Design review of a nanobody against bacterial 5-formyltetrahydrofolate cyclo-ligase

Target sequence: MRYGRLVAFEEMQPIDLVVVGCVAVSRDGGRTGKGAGFADLELGMLRQFGLVQADTPVVTTVHPVQIVADRQLPMLAHDWSLTWIVTPDEALTTQCDRMQPVGIEWNHIRPEQWRAIPALRALRPEC

Starting nanobody: QVQLQESGGGLEQPGGSLRLSCATSGVISSIALTGWYRQAPGKQRELVATFYRNGATEYADFVEGRFTISRDNAKNTVYLQMNGLRPEDTAVYYCHALRYDKPRNELYHYWGQGTQVTVSS

Predicted structure:
């Protein structure tokens, strides 16, 4: 997602399904990716605009060797869990007991994320 | 139902090129992604490239910039342009689609029959 598209979010249709790339995944819905948390921030922004919901499917396509044991992957409150793991032979639902984030987690945005996404300042409510 | 028809495989020299095609028909409006997997003898099927409905693309690391996936929306056809072919690219290449059935909240795999790519050593 490109940050100059923030105005376009208000014009977008709701998203039926999200596909994310992952380096490693677990059957309890855990994931780690290549993007240093930007995918989770993007999903939080989409949730804030109502374009995804808590029950919107979050899917990854991976090799079986990328599937690791439950609870091995640390998940923070703002991290989005997988609802589906897709391998060449299977489409598996995850057994996740975490709630998906409800929007942007303002207190957990890192300085490099603020620098990379200037539009976040325009979105932040006044405290 | 979704049907996938591959074509374009064949025999090539190292460093050569091939273009694979995957024509898609059936219930295409609910396809979330289309892509290519490959399976060499004695190995598991592995992802090569993915074309997402929104136009984004992803590639396996072993592609190393040599392959390009694209889509012709008018023909409902996804292409894999394979350049810089190596003997280790020898495999059966399968077209793949993932369809999301929103009313049932279910994902379905669809596979073509495969097309053989052989790169001489």
């Amino acid at each position: 997602m490109r940050y100059g598209r923030l105005v376009a979010f208000e014009e977008m249709q709701p998203i039926d399904l999200v596909v994310v790339g992952c380096v490693a995944v677990s059957r309890d819905g855990g994931r780690t990716g290549k993007g240093a948390g930007f995918a989770d921030l993007e999903l939080g922004m989409l949730r804030q605009f109502g374009l995804v919901q808590a029950d919107t499917p979050v899917v990854t396509t991976v090799h079986p060797v990328q599937i690791v044991a439950d609870r091995q992957l640390p998940m923070l409150a703002h991290d989005w869990s997988l609802t589906w793991i897709v391998t060449p032979d299977e489409a598996l639902t995850t057994q996740c007991d975490r709630m998906q984030p409800v929007g942007i987690e303002w207190n957990h945005i890192r300085p490099e994320q603020w620098r990379a996404i200037p539009a976040l300042r325009a979105l932040r409510p006044e405290c | 139902q979704v049907q996938l028809q591959e074509s374009g495989g064949g025999l090539e020299q190292p460093g050569g090129s091939l273009r694979l095609s995957c024509a898609t028909s059936g219930v295409i409006s609910s396809i979330a992604l289309t892509g290519w997997y490959r399976q060499a003898p004695g190995k598991q099927r592995e992802l090569v490239a993915t074309f997402y409905r929104n136009g984004a693309t992803e590639y396996a690391d072993f592609v190393e910039g040599r392959f390009t996936i694209s889509r012709d929306n008018a023909k409902n056809t996804v292409y894999l342009q394979m350049n810089g072919l190596r003997p280790e690219d020898t495999a059966v290449y399968y077209c793949h689609a993932l369809r999301y059935d929103k009313p049932r909240n279910e994902l379905y795999h669809y596979w073509g029959q495969g097309t053989q790519v052989t790169v001489s050593s």

The site is a largely hydrophobic patch of strands and loops. The binder's L33 and Y52 meet target V19, its CDR3 covers target L17, P57, V59, W84, V86 and E90, and its framework rests on target P88. Binder D61 and K102 form salt bridges with target K34 and D16, respectively.

All structures and binding effects here are computed, not measured. Numbering is sequential along each chain, with no antibody scheme. Mutations are always in the binder, and each variant is made from the running best, initially the starting nanobody.

The first variant combines R53Y and N54L in CDR2, where neither original residue has a steady target contact. The pair is predicted to be detrimental to binding and is dropped. No reliable pose emerges, so contacts cannot explain the loss.

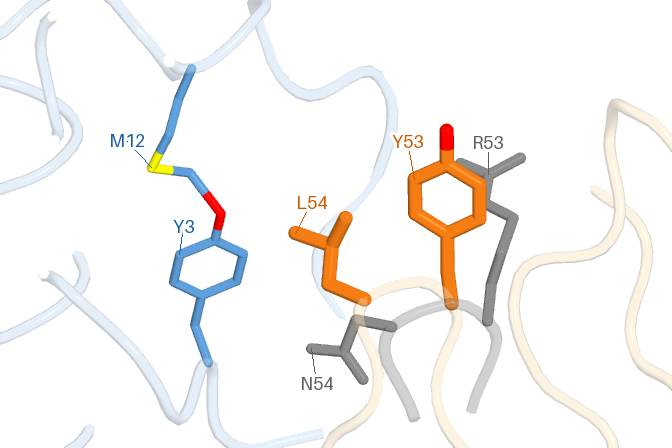
R53Y and N54L near target Y3 and M12, with old side chains gray, new ones orange and target residues blue. These views use one predicted model apiece and draw its polar contacts as dashes; the text goes by what most predictions agree on, which may be fewer bonds.

Next, R53Y is paired with L33P, which replaces a CDR1 leucine resting on target V19. This variant is a stronger predicted binder and becomes the running best. The pose shifts, and P33 has no steady contact. Y53 lies against target V18, V19, V20, L43 and L46, pairs backbones with V19, and hydrogen-bonds to E42 and the A39 backbone. Binder N54 also bonds to target E42, while K102 loses its salt bridge. Burying the tyrosine plausibly helps, but R53Y was also in the first variant, so any benefit seems to depend on its neighbors.

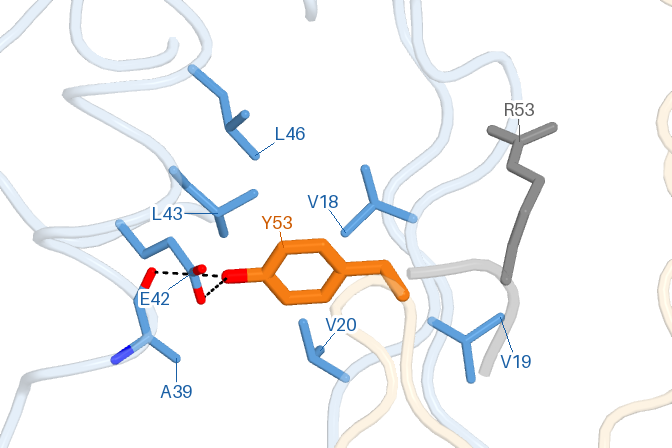
R53Y among target V18, V19, V20, A39 and E42, with the old binder laid onto the new pose.

Y52V and N54L replace a CDR2 tyrosine lying on target V19, V20 and G21 and the asparagine bonded to target E42. Prediction places the pair above the running best, and both are kept. V52 retains target V19 and V20, L54 reaches target F9, M12 and L46, and binder Q44 gains a hydrogen bond to target H63. Leucine appears to suit that nonpolar cluster, though neither mutation is isolated.

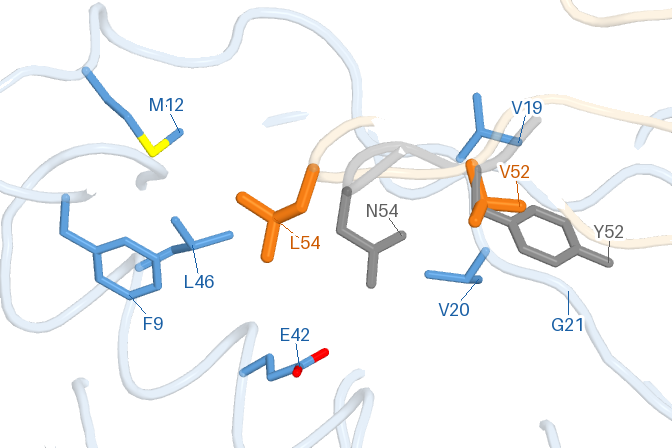
Y52V and N54L with target F9, M12, V19, V20, E42 and L46.

Y53N removes the ring lying against target V18, V20, A39 and E42, and Y100L replaces a CDR3 ring on target L17 and P57. Introducing both is expected to lower binding sharply. N53 keeps the hydrogen bonds to target V19 and E42 but packs only against V18, and L100 reaches only target P57. Lost nonpolar coverage is the likely cost.

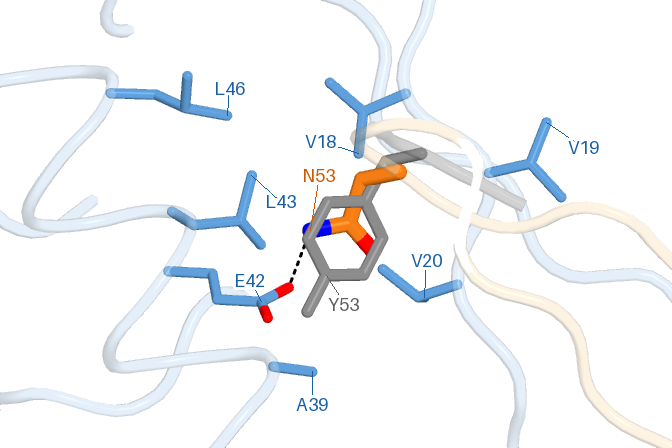
Y53N with target V18, V19, V20, A39 and E42.

In CDR3, E106Y replaces a glutamate that grazes target W84, and L107I a leucine seated on target L17, V59 and W84. The computed consequence is greatly weakened binding. The variant has no dependable pose, and either mutation could be responsible.

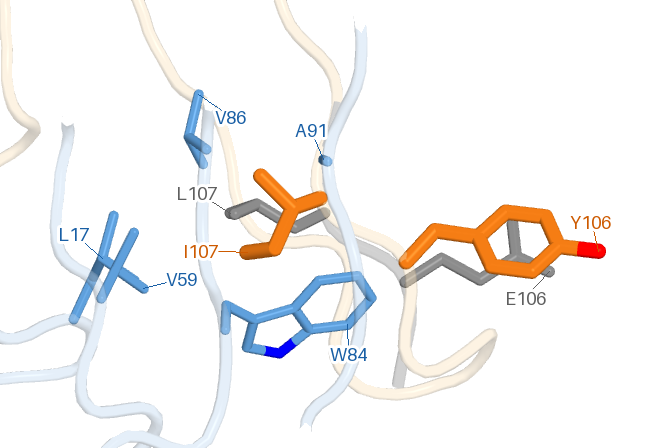
E106Y and L107I laid onto the earlier pose, beside target L17, V59 and W84.

A32Y in CDR1 and N105F in CDR3 replace residues that only brush target L17 and W84, respectively. Applied to this binder, they are predicted to be highly detrimental. The complex cannot be modelled with confidence, so crowding by the new rings is only a guess.

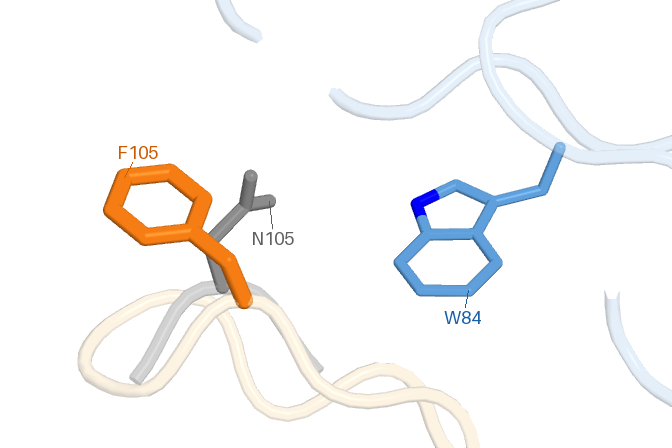
N105F laid onto the earlier pose, beside target W84.

Y53H changes the ring on target V18, V20, A39 and E42, and E106F the glutamate at the edge of target W84. The variant is a weaker predicted binder. H53 preserves both hydrogen bonds but loses target V18 and V20, F106 still only skims target W84, and binder L98 leaves target V86. The smaller, more polar histidine probably fills the site less well.

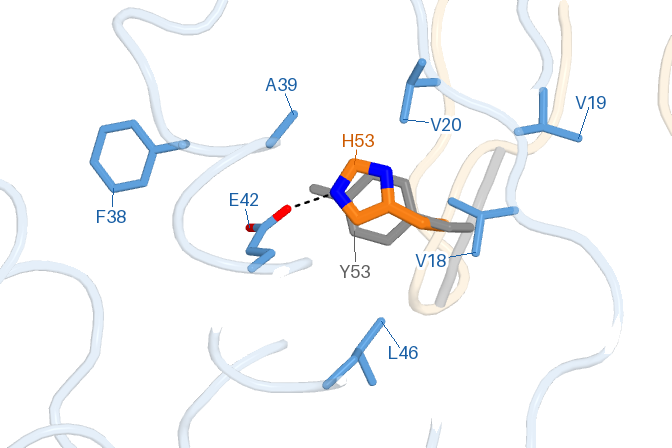
Y53H with target V18, V19, V20, A39 and E42.

V52F enlarges the valine on target V19 and V20, while Y53R puts a charge in place of the ring between target V18 and E42. Prediction places the pair far below the running best. The pose is uncertain, but excess bulk or a charge among valines could be at fault.

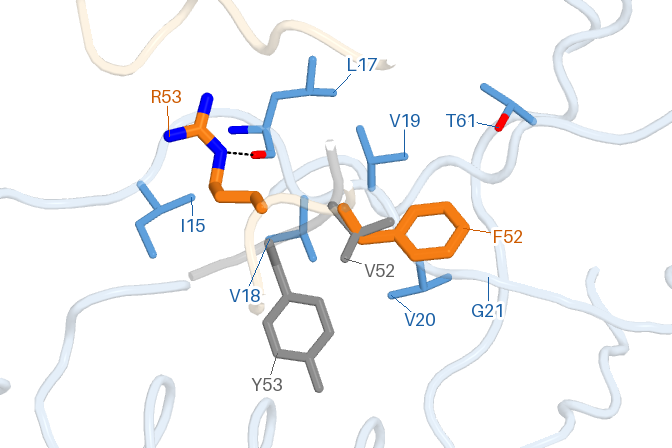
V52F and Y53R with target L17, V18, V19, V20 and G21.

E106V and L107I change the glutamate bordering target W84 and the leucine on target L17, V59 and W84. Introducing them is expected to lower binding greatly. No trustworthy pose results. L107I has now fared badly with different partners, which casts suspicion on it.

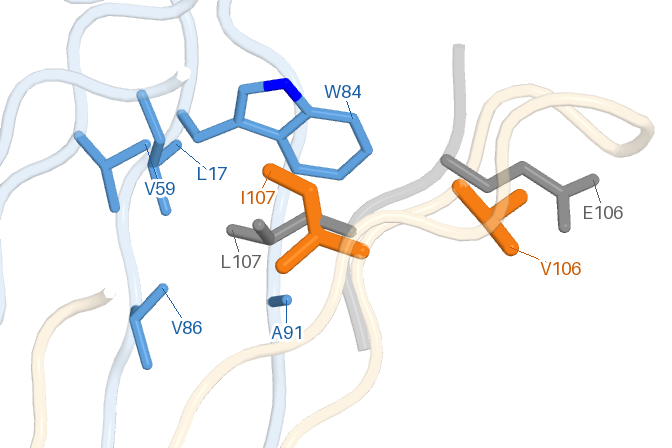
E106V and L107I laid onto the earlier pose, beside target L17, V59 and W84.

Y53N, removing the ring from target V18, V20, A39 and E42, now comes with E58T, at a CDR2 position that grazes target G21. The predicted consequence is weakened binding. N53 hydrogen-bonds to the backbone of target L17 and V19 but loses the ring's packing, and T58 has no steady contact. Hydrogen bonds alone seem a poor substitute for tyrosine.

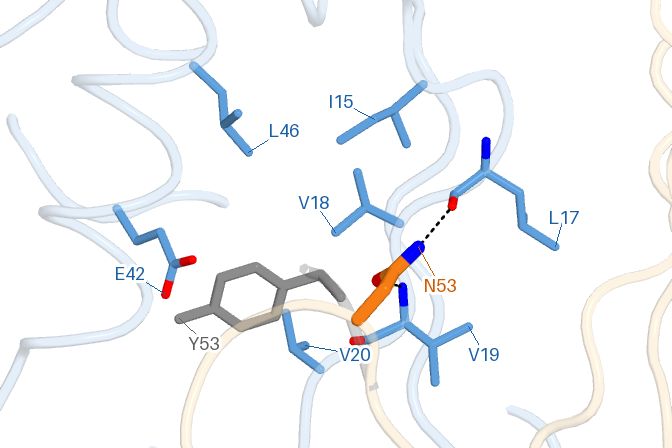
Y53N with target L17, V18, V19, V20 and E42.

L54Y replaces the leucine on target F9, M12 and L46, and E58Q the glutamate near target G21. Together they are predicted to be detrimental. Y54 holds only target M12, Q58 stays marginal, and binder L98 loses target V86. Although binder Y53 picks up target L46, a flat ring at 54 may fit the cluster less well than leucine.

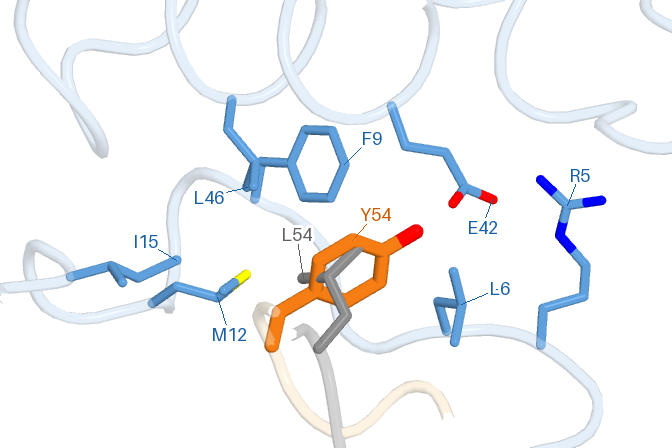
L54Y with target F9, M12, E42 and L46.

A32L enlarges the alanine just reaching target L17, and Y100V shrinks the tyrosine on target L17 and P57. This variant is a much weaker binder in the prediction. L32 now packs against target L17 and V100 keeps both partners, but binder L107 loses target L17 and W111 loses its hydrogen bond to the target P88 backbone. The contacts explain this only partly; valine may simply bury too little surface.

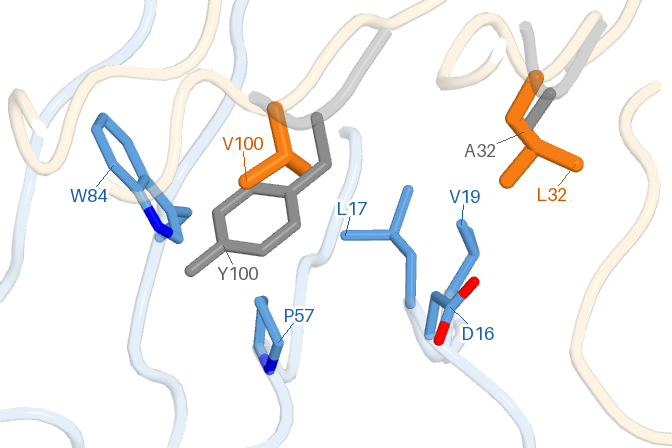
A32L and Y100V with target L17, P57 and W84.

H96Y alters a CDR3 histidine in faint contact with target T61 and V86, and L107Y the leucine on target L17, V59 and W84. Computation ranks the pair far below the running best. With no reliable pose, it is only an inference that one or both tyrosines are too large.

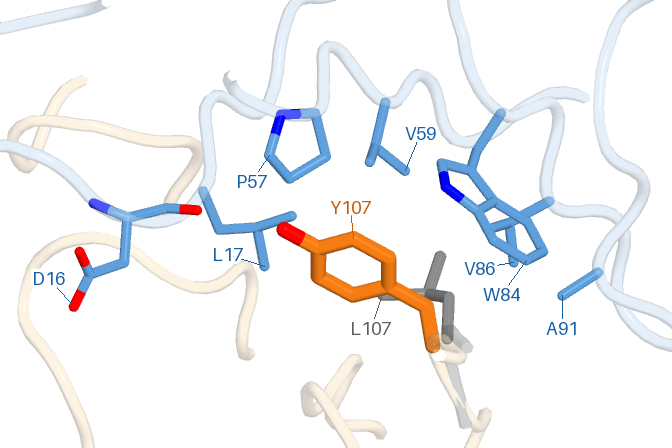
L107Y laid onto the earlier pose, beside target L17, V59 and W84.

N105W replaces the asparagine skimming target W84, and L107I again changes the leucine on target L17, V59 and W84. Introducing both is expected to lower binding steeply. Like every L107I variant, this one lacks a convincing pose. Branching next to the backbone may suit this position poorly, although L107I is never tested alone.

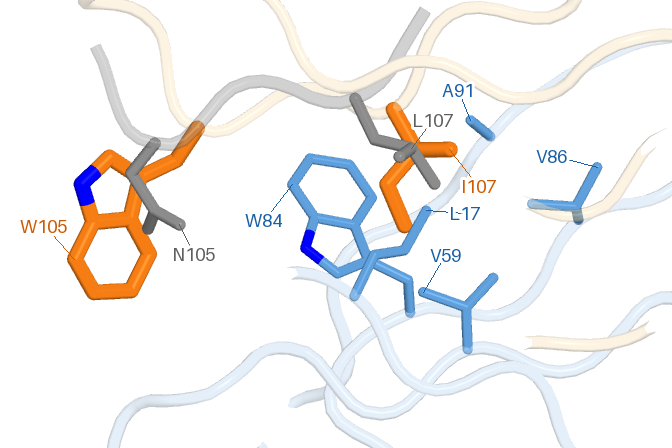
N105W and L107I laid onto the earlier pose, beside target L17, V59 and W84.

E58S shortens the glutamate near target G21, and L98F enlarges a CDR3 leucine on target L17 and V86. The modelled consequence is much weaker binding. S58 has no steady contact, while F98 loses target L17 and spreads over V19, V59, T61 and V86. Binder W111 loses its bond to target P88. Despite its wider reach, the ring may wedge the surfaces apart.

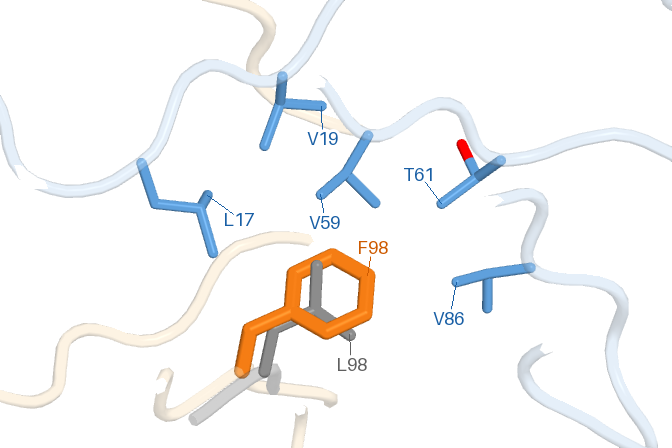
L98F with target L17, V19, V59, T61 and V86.

In CDR3, K102R replaces a lysine now without a steady partner, and H109I a histidine on target V86 and E90. The pair is predicted to be beneficial and is carried forward. R102 forms a salt bridge with target D55, and I109 adds target A91 to the histidine's contacts. Binder Y100 gains target W84, and L107 trades target L17 for A91. Charge pairing and better nonpolar packing may both contribute.

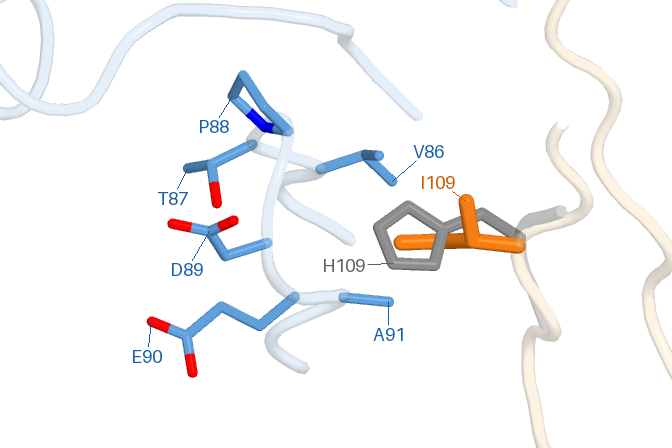
H109I with target V86, E90 and A91.

F51W enlarges a CDR2 residue that brushes target V19, and I109Y replaces the isoleucine on target V86, E90 and A91. The variant is a far weaker predicted binder. W51 remains peripheral, while Y109 leaves target V86 and bonds to the backbone of target D89. Binder Y100 and L107 lose target W84 and A91, respectively, suggesting that CDR3 sits less snugly.

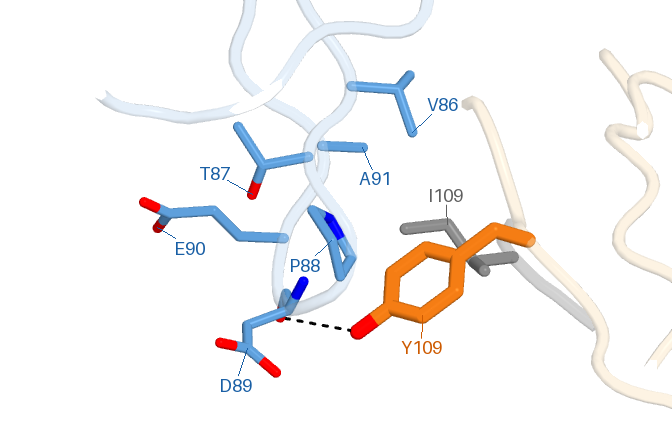
I109Y with target V86, D89, E90 and A91.

A56M lengthens a CDR2 alanine resting on target R2, and E106S shortens the glutamate bordering target W84. Prediction places the pair about level with the running best, which stays unchanged. M56 only grazes target R2, R5 and E42, and S106 target W84, as might be expected of tolerant rim positions.

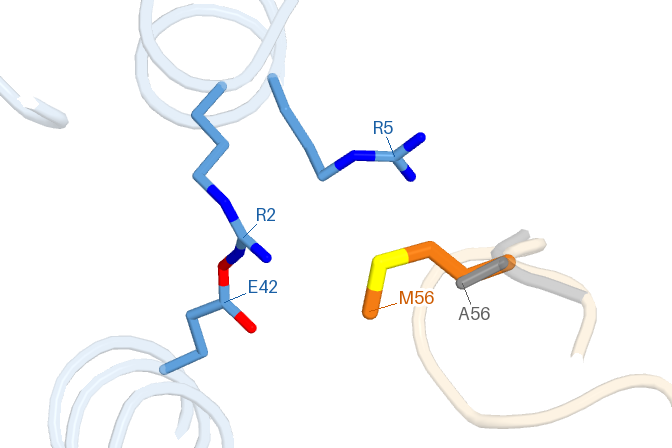
A56M with target R2, R5 and E42.

The best design overall carries L33P, Y52V, R53Y, N54L, K102R and H109I. It is predicted to bind far better than the start, with a confidently modelled interface.

Final sequence: QVQLQESGGGLEQPGGSLRLSCATSGVISSIAPTGWYRQAPGKQRELVATFVYLGATEYADFVEGRFTISRDNAKNTVYLQMNGLRPEDTAVYYCHALRYDRPRNELYIYWGQGTQVTVSS

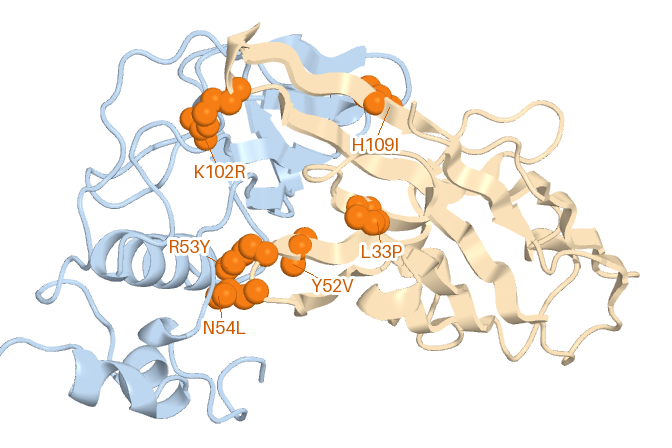
The final complex, with the target pale blue, the binder pale orange and side chains that differ from the start as orange spheres.

The predictions favor a binder that grips this target with both CDR2 and CDR3, though paired mutations leave each individual preference an inference. In CDR2 they favor a compact valine at 52 on target V19 and V20, and leucine at 54 on target M12 and L46. Between them, tyrosine at 53, in the pose that arrives with P33, combines packing on target V18, V20 and A39 with hydrogen bonds to V19 and E42.

In CDR3 they favor leucine at 98 and 107 and isoleucine at 109 over target L17, V59, W84, V86 and A91. Tyrosine at 100 covers target P57 and W84, arginine at 102 pairs with target D55, and framework W111 rests on target P88. Binder positions 56 and 106 appear to allow some change. The predictions argue against smaller or charged residues at 53, smaller ones at 100, isoleucine at 107, and aromatic rings at 52, 54, 98, 107 and 109.